The target is the sulfur carrier protein ThiS from Enterobacterales: MKITVNGDEITQAEATTVLRLLEKLALNAPGTALALNASILPRTQWEHHALRDGDELVIFQAIAGG

The starting binder is an antibody Fv with these heavy and light variable domains: VH: QVQLQQSGTELKKPGASVKISCKATGYTVTSRWIEWIKQRPGHGLEWIGEILAGDGVTNYNENFKGKATFTANTSSNTVYMQLSSLTSEDSAVYYCARFGGTNRLDYWGQGTLVTVSA VL: DIVMTQSQKFMSTSVGDRVSVTCKASQNIRRAVAWYQEKPGQSPKTLIYSITSRYSGVPDRFTGSASGTDFTLTITNVQSEDLAEYFCQQMYSDPETFGGGTKLEIK

The site on ThiS spans a helix, strands and the loops beside them. The helix presents the charged R20, E23 and K24 along with the hydrophobic L25. The strands supply D8, I10, T11 and Q12, and the loops add A13, A15, A26 and N28. Target residues carry no prefix, while binder residues are marked H: for the heavy chain or L: for the light chain and are numbered sequentially along each chain. Every structure and every change in binding described here is a computational prediction, and none has been measured.

In the starting design, the heavy chain mostly faces the helix and loops, while the light chain's CDR-L3 runs along T11 and Q12 and reaches across to K24. Each mutant is made from the running best and compared with it, beginning with this design.

Q: In CDR-H3, H:F99 lies against R20, E23 and K24, while H:T102 touches A26 and hydrogen bonds to N28. What does H:F99E/H:T102S do?

A: The pair is expected to enhance affinity, and this mutant becomes the running best. H:E99 forms a salt bridge with R20, and H:S102 only grazes E23. Elsewhere, H:W33 gains contact with A13, L:S93 with I10 and L:D94 with T11. The salt bridges from H:E35 to R20 and from H:E50 to K24 are lost, as is the contact of H:V57 with A15. A carboxylate plausibly suits this basic patch better than a phenyl ring does, but this mutant alone cannot separate the two swaps.

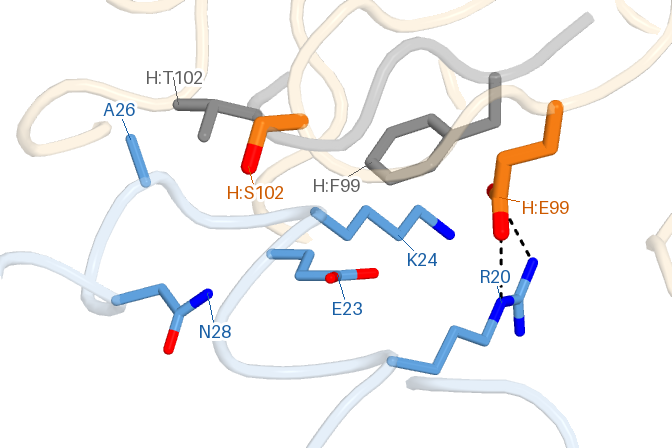
H:F99E/H:T102S, with the old side chains in gray, the new ones in orange and target residues R20, E23, K24, A26 and N28 in blue. Throughout, dashed lines are the polar contacts of just the one model drawn; some don't hold up in repeat predictions, and the text doesn't count them.

Q: L:M91, in CDR-L3, rests against K24. How does L:M91P fare?

A: Proline is expected to enhance affinity, and the swap is carried forward. L:P91 still touches K24, and its backbone now hydrogen bonds to Q12, although L:D94 gives up its salt bridge with K24. Because its ring restricts the backbone, proline may hold the loop in a shape that fits the target's strand.

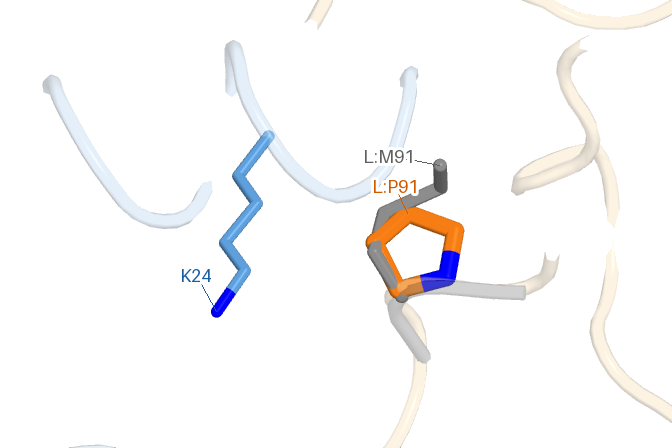
L:M91P beside target residue K24.

Q: Next door, L:Y92 hydrogen bonds to D8, lies against I10 and L25, and bonds to Q12 through its backbone. What follows from L:Y92W?

A: This swap is expected to enhance affinity, so it joins the running best. The hydrogen bond to D8 goes, but L:W92 keeps the other contacts and also reaches V5 and L27. The larger indole ring probably covers this hydrophobic patch between strand and helix more fully, which would repay the loss of the tyrosine hydroxyl.

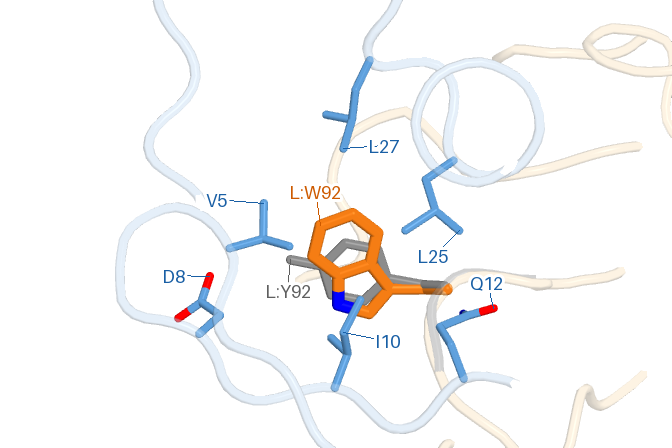
L:Y92W among target residues V5, D8, I10, Q12, L25 and L27.

Q: H:E99 forms a salt bridge with R20. What happens when H:E99F restores the starting residue?

A: The reversal is expected to reduce affinity greatly, and the running best keeps its glutamate. H:F99 again lies against R20, E23 and K24, but it has no charge to pair with the arginine. With position 99 changed on its own, the likely lesson is that charge pairing is worth more here than nonpolar contact with the stems of these side chains.

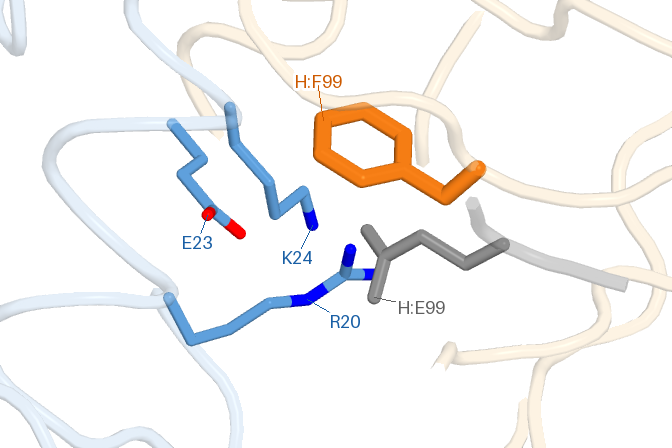
H:E99F facing target residues R20, E23 and K24.

Q: In the running best as now modelled, H:S102 hydrogen bonds to N28. What is the effect of H:S102A?

A: Affinity is expected to stay about the same, and serine is retained. H:A102 makes no bond to N28 and only brushes E23. The hydrogen bond therefore seems to add little, perhaps because water can satisfy the same polar groups about as well.

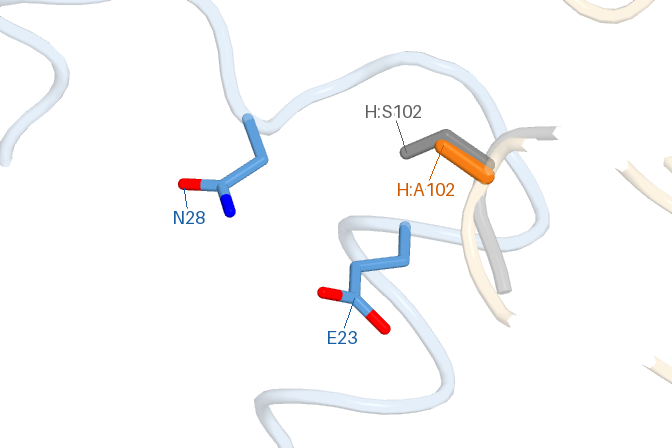
H:S102A near target residues E23 and N28.

Q: H:E99Y puts a ring with a hydroxyl in place of the glutamate that pairs with R20. How does this mutant compare?

A: Tyrosine is expected to reduce affinity sharply, so H:E99 stays. The prediction settles on no reliable arrangement of the complex, which leaves the new contacts unknown. Taken with phenylalanine, the result suggests that a neutral aromatic side chain, even one able to hydrogen bond, is a poor substitute for a negative charge here.

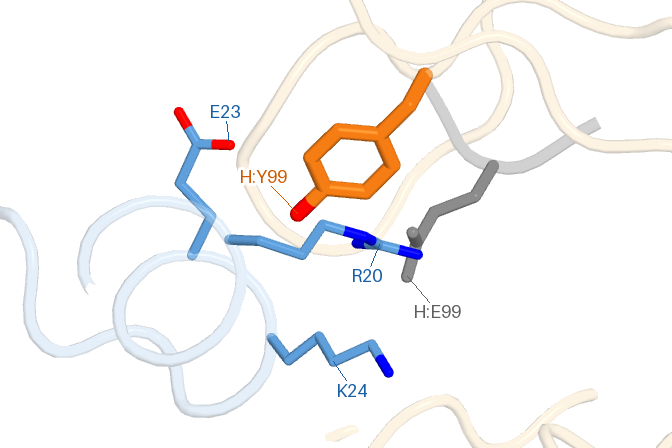
H:E99Y with target residues R20, E23 and K24.

Q: Further along CDR-H3, H:R104 leans against K24, one basic residue beside another. What does H:R104Y bring?

A: It is expected to reduce affinity by a wide margin, and the arginine remains. The mutant cannot be placed on the target with confidence, and the old contact with K24 does not explain so large an effect. Arginine might help to shape the loop or balance the binder's own acidic residues, but that is conjecture.

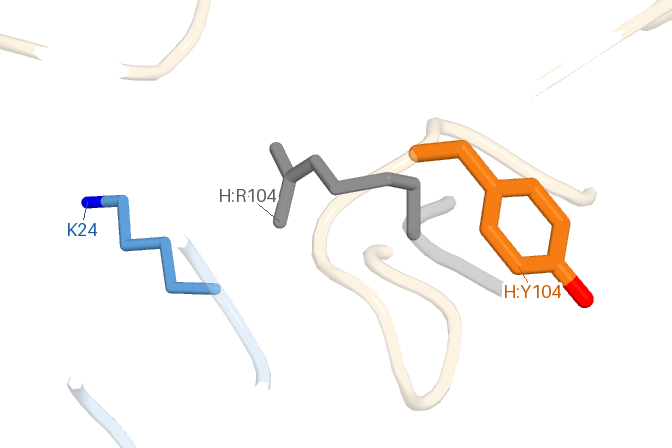
H:R104Y next to target residue K24.

Q: In CDR-L3, L:D94 makes a backbone-to-backbone hydrogen bond with T11 and touches T11 and Q12. What comes of L:D94Y?

A: The swap is expected to reduce affinity greatly and is not kept. L:Y94 preserves those contacts and extends to A13 and K24, while H:S102 loses its bond to N28. That loss is an unlikely explanation, since H:S102A shed the same bond with little effect. The contacts do not account for the result, though a small acidic residue may suit the neighborhood of K24 even without a direct salt bridge.

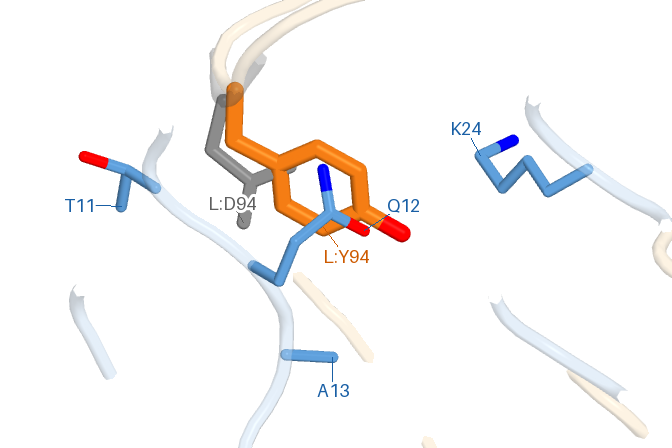
L:D94Y alongside target residues T11, Q12, A13 and K24.

Q: H:R104 touches K24, and L:D94 lies along T11 and Q12. What if both become phenylalanine, in H:R104F/L:D94F?

A: Together the swaps are expected to reduce affinity steeply, leaving the running best unchanged. No dependable model of the complex emerges, and the loss cannot be assigned to either swap. It does agree with the separate tyrosine mutants, which suggest that neither position readily trades its charged side chain for a ring.

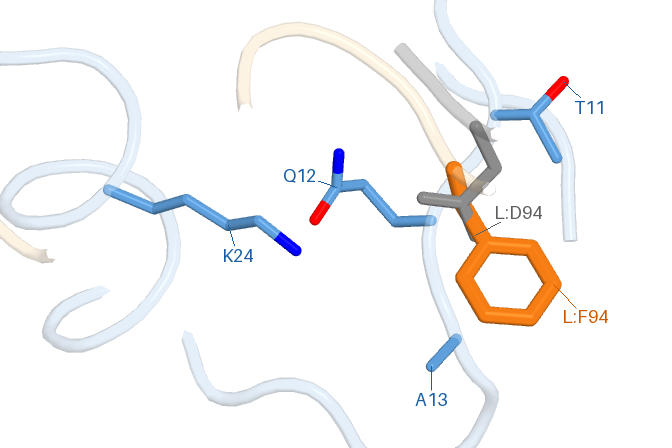
The L:D94F swap with target residues T11, Q12, A13 and K24.

Q: H:S102T returns the starting threonine to the position where serine hydrogen bonds to N28. Where does that leave the design?

A: Little change in affinity is expected, and the running best keeps H:S102. Threonine rests against E23 instead of bonding to N28. Serine, alanine and threonine thus look interchangeable here. Since undoing H:T102S matters little and undoing H:F99E is costly, the glutamate probably supplied the gain in the first mutant.

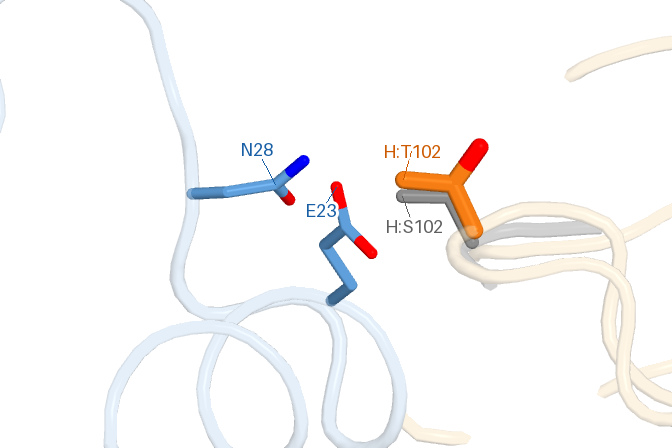
H:S102T beside target residues E23 and N28.

Q: H:E50, in CDR-H2, forms a salt bridge with R20, and L:A32, in CDR-L1, touches L25. How does H:E50K/L:A32L turn out?

A: This mutant is expected to reduce affinity severely, and neither swap is adopted. Its position on the target is too uncertain for contacts to be read. Lysine would put a positive charge next to R20, and leucine might crowd L25 where alanine fits. Either or both could be responsible.

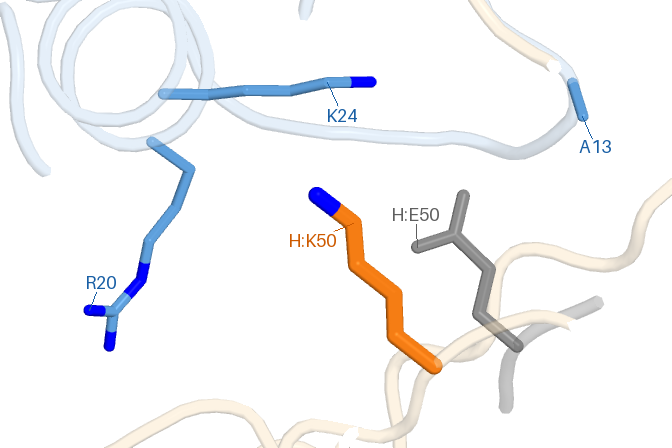
The H:E50K swap with target residues A13, R20 and K24.

Q: L:E96, in CDR-L3, makes a salt bridge with K24. What is the result of L:E96F?

A: Phenylalanine is expected to reduce affinity greatly, so the glutamate stays. There is no trustworthy bound structure to inspect. A reasonable inference is that K24, which no longer pairs with H:E50 or L:D94, depends on L:E96 to offset its charge within the interface.

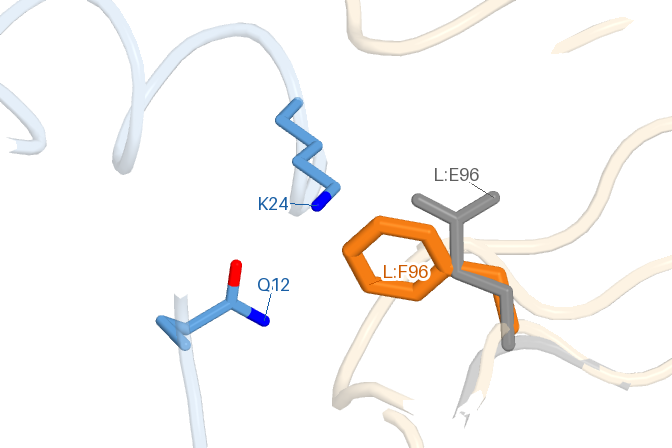
L:E96F, with the mutant laid onto the earlier design's pose, near target residues Q12 and K24.

Q: L:R30, in CDR-L1, forms a salt bridge with D8, while L:P91 touches K24 and bonds to Q12 through its backbone. What does L:R30Q/L:P91Q do?

A: The combination is expected to reduce affinity sharply and is set aside. L:Q30 scarcely reaches D8, whereas L:Q91 keeps the contacts that proline made. The heavy chain's contacts change too: H:W33 leaves R20, and both H:E50 and H:E99 lose their salt bridges to it. H:L52 now meets R20, and the backbones of H:S102 and H:N103 bond to those of E23 and K24, respectively. Losing the charge pair at D8, the stiffness of proline or both may let the binder shift at the expense of its hold on R20.

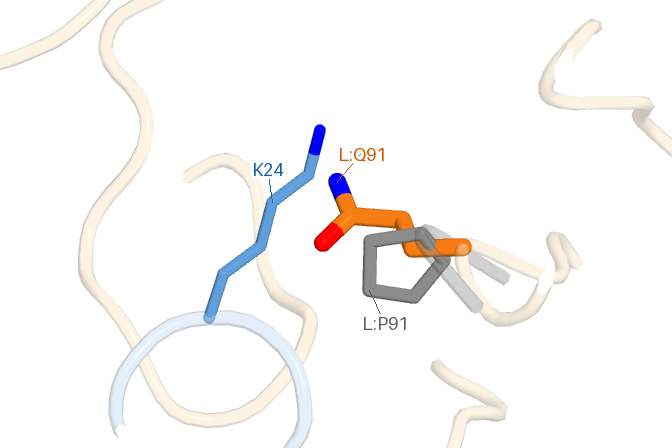
The L:P91Q swap beside target residue K24.

Q: L:D94I places a branched, nonpolar side chain where aspartate touches T11 and Q12 and pairs with the backbone of T11. How does it fare?

A: Isoleucine is expected to reduce affinity by a large amount, and L:D94 is retained. L:I94 loses the backbone bond and makes only glancing contact with A13. Branching close to the main chain may disturb the pairing with T11. Tyrosine kept that pairing and still fared poorly, however, so a preference for a small, polar or acidic residue fits the position better as a general explanation.

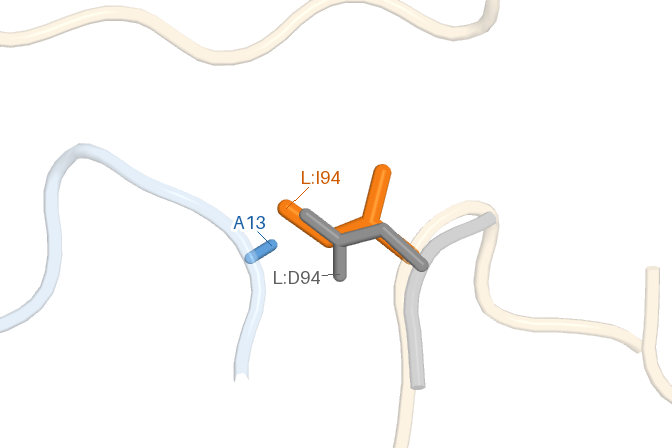
L:D94I, with the old binder laid onto the new pose, near target residue A13.

Q: L:S93 sits against I10 and hydrogen bonds to the backbone of T11. What happens with L:S93R?

A: The swap is expected to reduce affinity greatly, and the running best stands. The prediction gives no clear placement for this mutant. Serine is short enough to sit close against a strand, and a long, charged arginine probably cannot occupy that space while preserving the bond to T11.

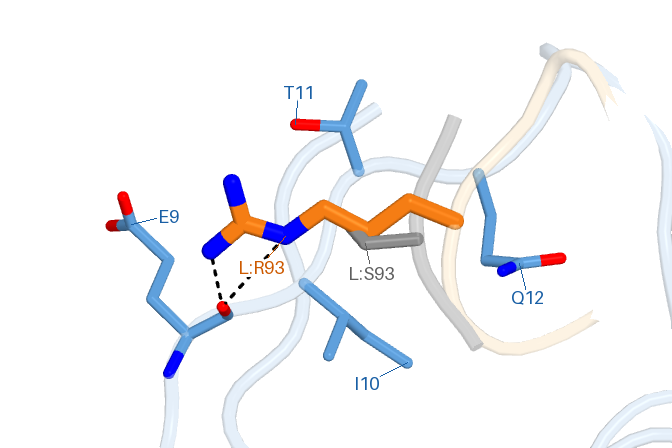
L:S93R along target residues E9, I10, T11 and Q12.

The best design overall carries H:F99E/H:T102S/L:M91P/L:Y92W. Together these swaps are expected to enhance affinity greatly over the start, and the interface is predicted with confidence.

Its sequence is: VH: QVQLQQSGTELKKPGASVKISCKATGYTVTSRWIEWIKQRPGHGLEWIGEILAGDGVTNYNENFKGKATFTANTSSNTVYMQLSSLTSEDSAVYYCAREGGSNRLDYWGQGTLVTVSA VL: DIVMTQSQKFMSTSVGDRVSVTCKASQNIRRAVAWYQEKPGQSPKTLIYSITSRYSGVPDRFTGSASGTDFTLTITNVQSEDLAEYFCQQPWSDPETFGGGTKLEIK

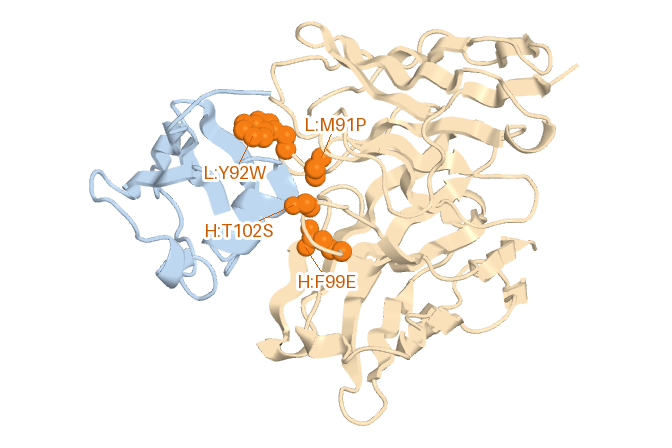
The whole final complex, with the target in pale blue, the binder in pale orange and the side chains that differ from the start as orange spheres.

Against this face of ThiS, the predictions favor acidic side chains opposite the basic helix. H:E99 and H:E50 pair with R20, flanked by H:W33, and L:E96 pairs with K24. Single swaps support the glutamates at H:99 and L:96, as well as the arginine at H:104. The case for H:E50, for L:R30 opposite D8 and for the small L:A32 beside L25 is less direct, because each was changed only alongside another residue.

In CDR-L3, the predictions favor proline at L:91 and tryptophan at L:92, the latter covering V5, I10, L25 and L27. These are followed by the small, polar L:S93 and L:D94, which hydrogen bond to the backbone of T11. Over in CDR-H3, H:102 accepts any of the small residues tried.

The predictions argue against aromatic rings in place of the charged residues at H:99, H:104, L:94 and L:96, and against larger side chains at L:93 and L:94. A positive charge facing R20 is probably also best avoided. Among the swaps tried, added bulk is favored only where it meets the target's hydrophobic patch.